# Side-chain changes in a nanobody against an AraC family regulator

The starting design is a nanobody that sits against a largely helical face of an AraC family transcriptional regulator.

Target sequence: MIKELEQFSIFGVSALTNAKFESDVKTSQIIPLWKNFHQILSTPSEIYSVYYDYKNTLDLENLEYKVCVGVKEKEKGEKVLIKEGKYMLFEDFGKPEIITPKLWQEIYKFFKNSNLQRKFETDFDFYTANKVQIYIGIKE

Starting nanobody: QLQLVESGGGLVQAGGSMRLSCAASGSISDYVMGWHRQAPGKQRELVAAIFNRKTYYDDSVKGRFTISRDNTKNTVYLQMNSLKVEDTAVYYCARLRSGPSGLDYWGQGTQVTVSS

Modelled complex:
Amino acid sequence: MIKELEQFSIFGVSALTNAKFESDVKTSQIIPLWKNFHQILSTPSEIYSVYYDYKNTLDLENLEYKVCVGVKEKEKGEKVLIKEGKYMLFEDFGKPEIITPKLWQEIYKFFKNSNLQRKFETDFDFYTANKVQIYIGIKE
Amino acid sequence: QLQLVESGGGLVQAGGSMRLSCAASGSISDYVMGWHRQAPGKQRELVAAIFNRKTYYDDSVKGRFTISRDNTKNTVYLQMNSLKVEDTAVYYCARLRSGPSGLDYWGQGTQVTVSS
């Protein structure tokens, strides 16, 4: 489902990573980023994971990007903008540890077989109680 | 580098049971492991997944299939009970990426055929 979003900010902690680092728990930058986030903020009800500053977008096996885990309310940490525009929404209910990988697999499959193009400005996961939503920025 | 090898498939009558195994060449303990299937003329779909003690099941198999893991053997299992003809598919084991990048690792698949 396509959504139009206005620009907004999240506040959190960030890391630089790439596709090869995230293929192994020993080199993952996202795993320790989440541990850092939970040390700084007690159990927020709504969490964003924003992917931005993409590089090498024509070679997904060498994709480089920043990730910020944070909240919409002003808190400690870095301010990161989620850019305005069109987003494709992928969502499901369940445990984030399982549903998030499931949705990312569906996202890659969808865009591999689609004429829609990813914008590669900002993409984000949005976590609420028992629901995961992933918004993928698209070109018109 | 990671290799996943499925075994245990074959022919079974409807109502029967079958257990699939997936042996990994490396550690699986900190990863989401999944069983997917691809029926003739359909897209590959997630059937069951496990991360630590948390599990997921597709509604079509809930109550009939059980995913489990033995981290000391780097092995994931799928116990399939009360099999139906519509469960006929190639079953794939996978170690899934957890974010917008990284690599999934897939086995070569094992055929499960359920006869009426």

Numbering runs sequentially along each chain and follows no antibody scheme. The binder's CDR3 loop lies against target Ala19, Ser23 and an aromatic cluster of Tyr51, Tyr65, Trp104 and Tyr108. CDR1 rests on target Val25, CDR2 covers target Glu97 and Ile98, and the framework hydrogen-bonds to target Gln105 and Lys109. All structures and outcomes here are computed predictions, plausible but untested by experiment.

## 1. Leucine 103 to tryptophan

What happens when CDR3 gains bulk through a change of leucine 103 to tryptophan? The mutant underperforms the starting design in silico.

Leucine lies against target Ser23 and hydrogen-bonds to it through its own backbone. With tryptophan, the nanobody cannot be placed reliably, perhaps because the double ring is too large. The start remains the running best.

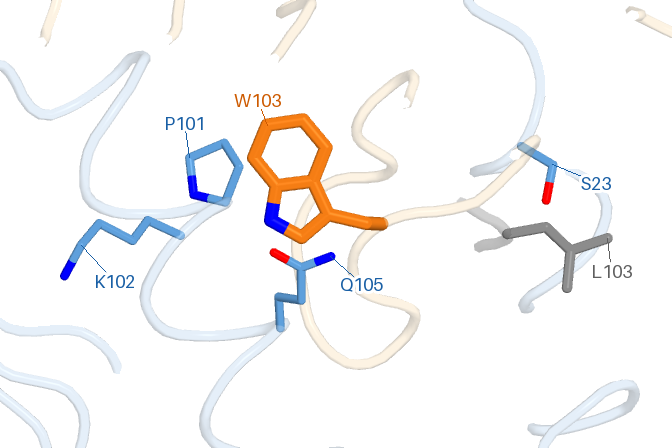
Leucine 103 (gray) to tryptophan (orange), overlaid on the earlier pose, with target Ser23, Pro101, Lys102 and Gln105 in blue. Throughout, dashed lines are the polar contacts of just the one model drawn; a bond that most other predictions lack is treated as absent in the text.

## 2. Proline 100 to methionine

How does the aromatic cluster respond to changing CDR3 proline 100 to methionine? The predicted gain is large, and this mutant becomes the running best.

Methionine keeps proline's contacts with target Tyr51, Tyr65 and Trp104 and the backbone hydrogen bond to Tyr108, while also reaching Tyr54 and Leu63. Its flexible, nonpolar chain probably fills the pocket more completely. Elsewhere, binder Leu103 meets target Glu61, binder Gln43 switches its hydrogen bond from target Lys109 to Asn113, and binder Tyr56 leaves target Ile98.

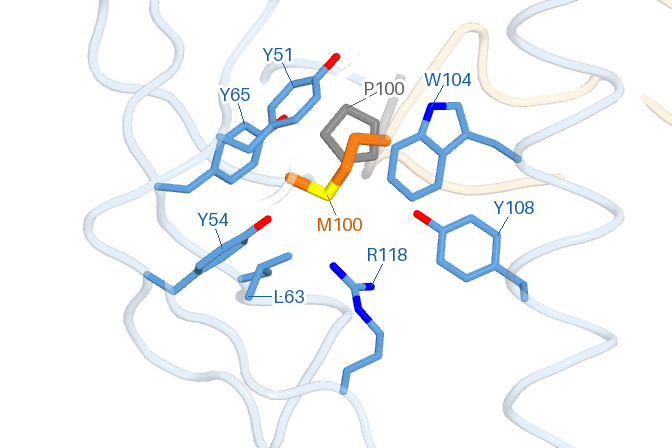
Proline 100 to methionine, with target Tyr51, Tyr54, Leu63, Tyr65, Trp104 and Tyr108.

## 3. Glycine 102 to proline

What comes of stiffening CDR3 by changing glycine 102 to proline? A large predicted loss follows.

Glycine only grazes target Ala19, Glu22 and Ser23, yet the mutant has no dependable placement. Proline restricts backbone angles and lacks an amide hydrogen, so it may prevent the loop from taking the shape it needs.

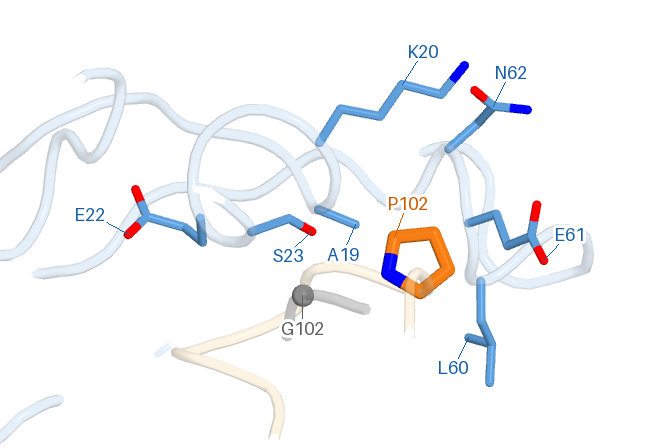
Glycine 102 to proline, overlaid on the earlier pose, with target Ala19, Glu22, Ser23 and Glu61.

## 4. Leucine 103 to tryptophan, alongside Met100

With Met100 in the binder, how does leucine 103 to tryptophan fare? It greatly underperforms the running best in silico.

Leucine here touches both Ser23 and Glu61 of the target, while tryptophan again leaves the complex uncertain. Seeing this in both backgrounds suggests a local problem of fit.

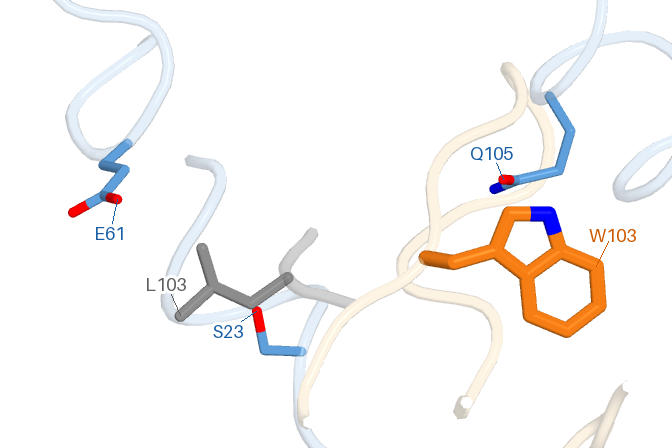
Leucine 103 to tryptophan, overlaid on the earlier pose, with target Ser23, Glu61 and Gln105.

## 5. Arginine 97 to glycine

What if CDR3 sheds a side chain, changing arginine 97 to glycine? The result is a large predicted loss.

Arginine lies against target Tyr108 and hydrogen-bonds to it, whereas glycine merely brushes target Glu22 and Pro101. Binder Val32 and Ala49 also lose their packing. The missing side chain, and possibly a looser loop, could account for the cost.

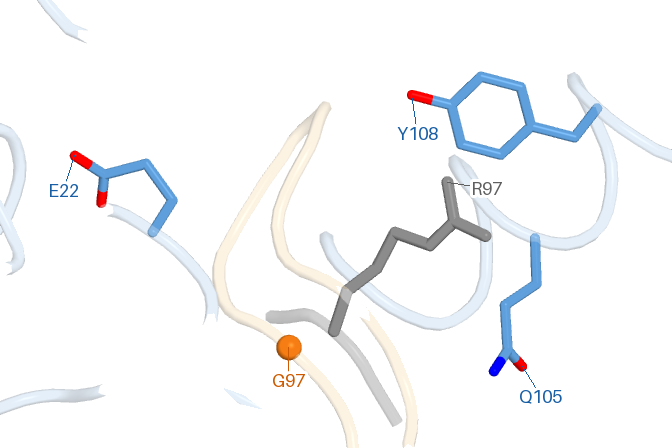
Arginine 97 to glycine, with target Glu22, Gln105 and Tyr108.

## 6. Serine 101 to methionine

What does changing serine 101 to methionine do, next door to the binder's Met100? This mutant underperforms by a wide margin in silico.

Serine nestles against target Ala19 and Tyr65, hydrogen-bonding to the latter. Methionine gives no trustworthy arrangement of the complex. It lacks the hydroxyl and probably crowds a space suited to something small.

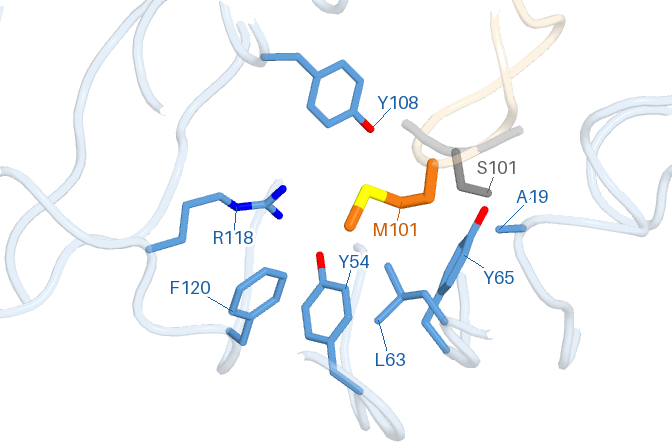
Serine 101 to methionine, with target Ala19, Tyr54, Leu63 and Tyr65.

## 7. Alanine 49 to arginine

Turning to CDR2, what follows from alanine 49 to arginine? The substitution brings a large predicted loss.

Alanine's methyl group rests on target Ile98, and with arginine the nanobody's position becomes uncertain. A long, charged chain is presumably hard to accommodate at this close, nonpolar contact.

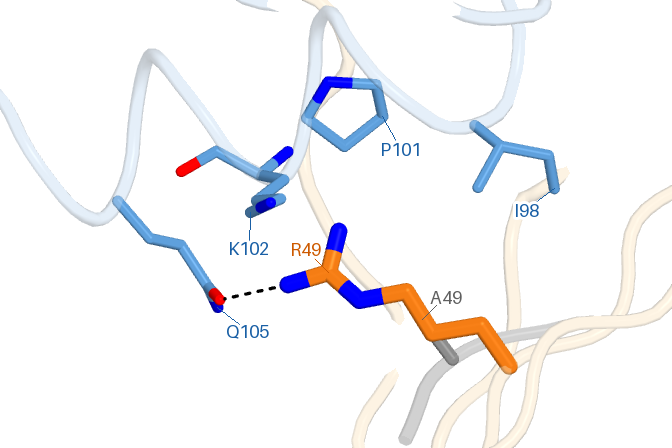
Alanine 49 to arginine, with target Ile98, Pro101, Lys102 and Gln105.

## 8. Methionine 100 to glutamine

How does a polar chain of similar length compare, if we change binder methionine 100 to glutamine? In silico, it heavily underperforms the running best.

Glutamine still touches target Tyr54, Leu63 and Trp104 and adds hydrogen bonds to Tyr54 and Arg118, but it gives up Tyr51 and Tyr65. The new bonds apparently do not repay the lost packing and the cost of stripping water from an amide.

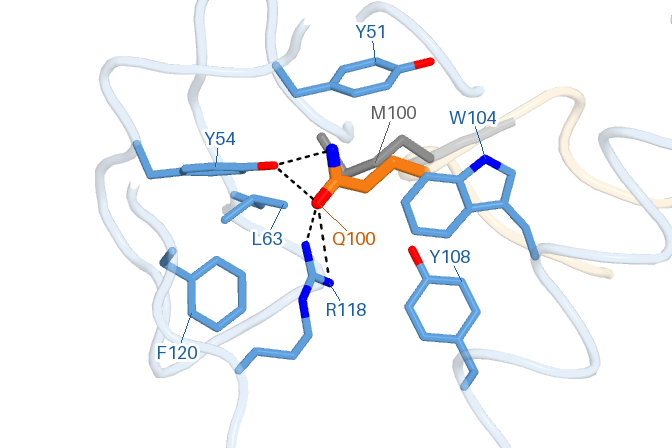
Methionine 100 to glutamine, with target Tyr51, Tyr54, Leu63, Trp104 and Arg118.

## 9. Arginine 95 to serine

At the base of CDR3, what is the effect of arginine 95 to serine? The predicted loss is large.

Arginine hydrogen-bonds to the backbone of target Ser23, while serine makes no lasting target contact. Binder Tyr31 also loses its hydrogen bonds to target Asp24 and Val25, suggesting that arginine's reach helps seat CDR1 as well.

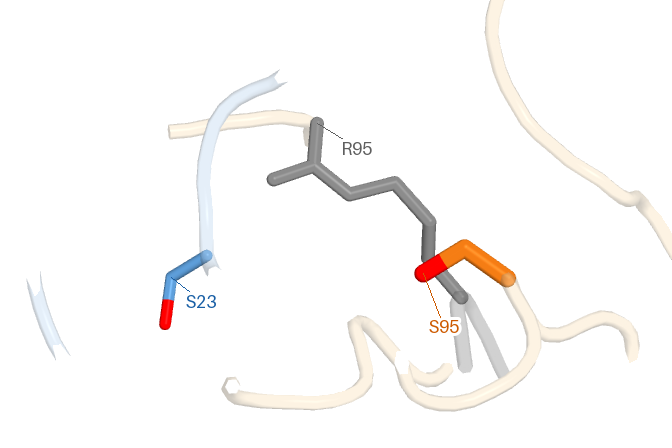
Arginine 95 to serine, with target Ser23.

## 10. Leucine 103 to lysine

With target Glu61 nearby, what does changing binder leucine 103 to lysine bring? It brings a predicted loss.

The backbone hydrogen bond to target Ser23 survives, but packing against Ser23 and Glu61 disappears and no salt bridge forms. Covering this surface seems to matter more than complementing its charge.

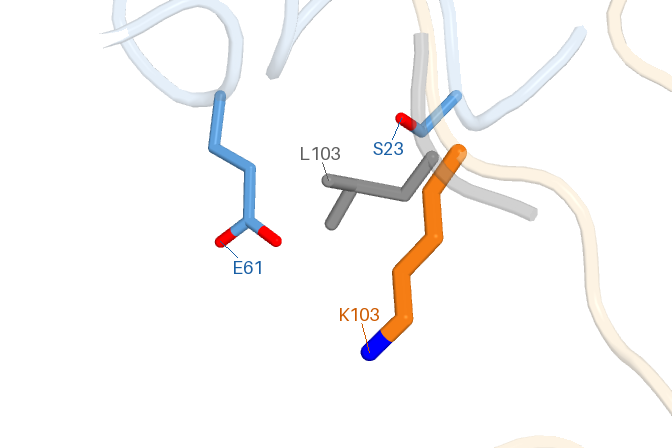
Leucine 103 to lysine, with target Ser23 and Glu61.

## 11. Isoleucine 50 to phenylalanine

How does CDR2 take a change of isoleucine 50 to phenylalanine? The mutant greatly underperforms in silico.

Isoleucine hardly reaches target Ile98, yet phenylalanine leaves no reliable docking arrangement. The target contacts do not explain this result.

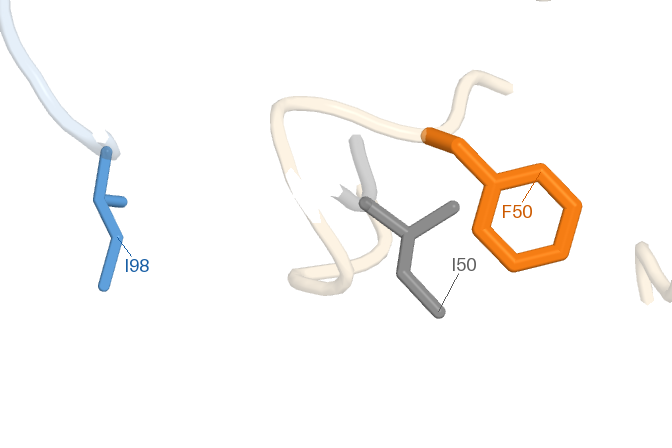
Isoleucine 50 to phenylalanine, with target Ile98.

## 12. Isoleucine 50 to tryptophan

And what of isoleucine 50 to tryptophan, at the same binder position? This too is a large predicted loss.

Tryptophan finds no steady partner on the target, while binder Val32 slips off target Pro101 and binder Ala49 off target Ile98. Both aromatic substitutions may disturb the nanobody's own packing around CDR2.

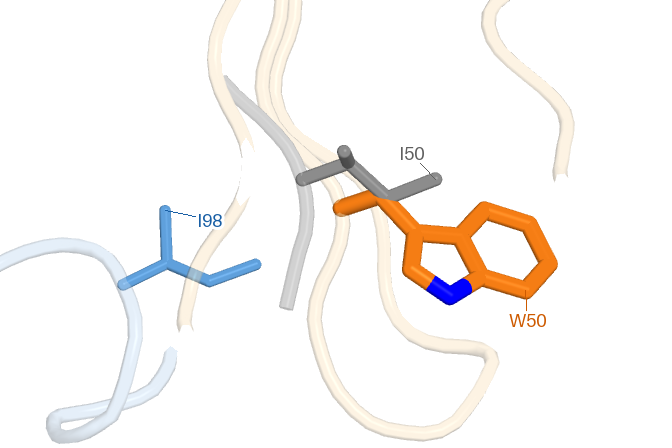
Isoleucine 50 to tryptophan, with target Ile98.

## 13. Lysine 54 to alanine

What happens when CDR2 drops a charge through lysine 54 to alanine? The mutant outperforms in silico and becomes the running best, carrying Ala54 with Met100.

Lysine touches target Lys95 and forms a salt bridge with target Glu97. Alanine gives up the bridge and the Lys95 contact, resting on Glu97 and Ile98. An exposed salt bridge can be worth little, so compact packing, or less repulsion from Lys95, may outweigh it.

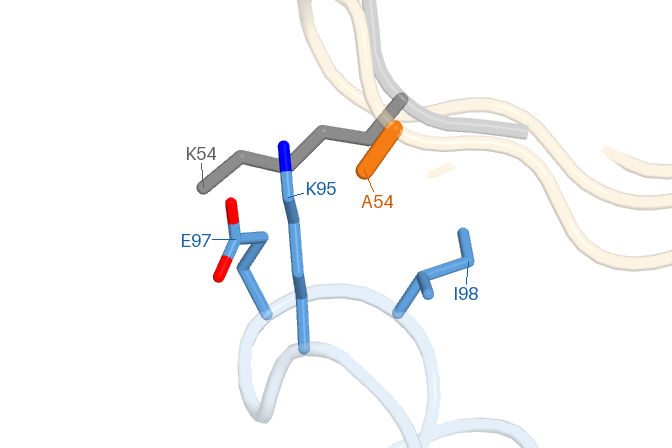
Lysine 54 to alanine, with target Lys95, Glu97 and Ile98.

## 14. Leucine 103 to tyrosine

Back in CDR3, how does leucine 103 to tyrosine compare? It yields a predicted gain, and Tyr103 joins the running best.

Tyrosine retains leucine's contacts with target Ser23 and Glu61, extends to Ala19 and Lys20, and hydrogen-bonds to the backbone of Glu61. A single ring tipped with a hydroxyl seems to cover this patch without tryptophan's awkward width.

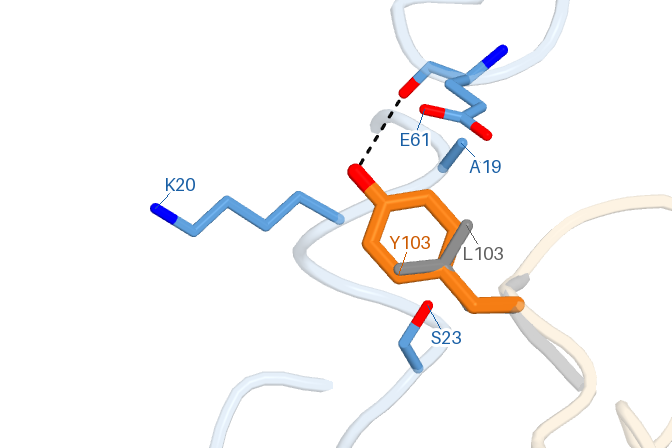
Leucine 103 to tyrosine, with target Ala19, Lys20, Ser23 and Glu61.

## 15. Tyrosine 103 to glutamate

With target Lys20 and Glu61 both close, what follows from changing binder tyrosine 103 to glutamate? The outcome is a large predicted loss.

Only the backbone hydrogen bond to target Ser23 remains. Like lysine, glutamate fails to pack here, and target Glu61 may also repel it.

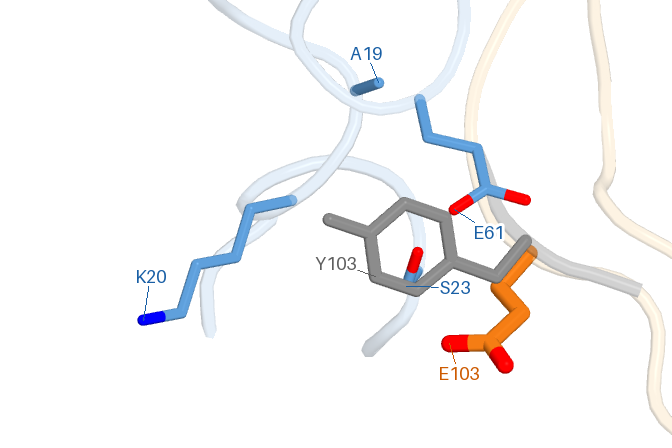
Tyrosine 103 to glutamate, with target Ala19, Lys20, Ser23 and Glu61.

## What this target wants from a binder

The best design overall combines proline 100 to methionine, lysine 54 to alanine and leucine 103 to tyrosine. It far outperforms the start in silico, and its interface is predicted with confidence.

Final nanobody: QLQLVESGGGLVQAGGSMRLSCAASGSISDYVMGWHRQAPGKQRELVAAIFNRATYYDDSVKGRFTISRDNTKNTVYLQMNSLKVEDTAVYYCARLRSGMSGYDYWGQGTQVTVSS

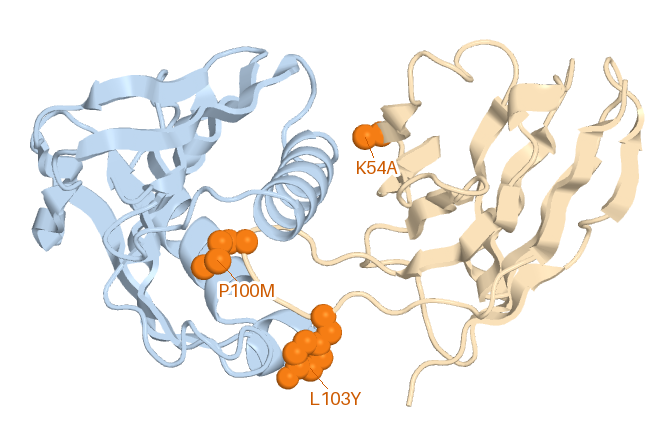
The whole final complex, with the target pale blue, the binder pale orange, and the side chains of binder Ala54, Met100 and Tyr103 as orange spheres.

The predictions favor an interface carried by CDR3. Binder position 100 suits a flexible, nonpolar chain in the target's aromatic pocket, and position 103 suits a tyrosine spanning target Ala19, Lys20, Ser23 and Glu61. Between them, the binder's small Ser101 and Gly102 are best kept, as are Arg95 and Arg97, which reach target Ser23 and Tyr108. In CDR2, alanines at 49 and 54 are favored against target Ile98, with isoleucine retained at 50.

The same predictions argue against a polar amide at binder position 100, a charge or tryptophan at 103, methionine at 101, proline at 102, arginine at 49, large rings at 50, and shortening the arginines at 95 and 97. On this surface, a close fit generally appears to count for more than an added charge or hydrogen bond alone.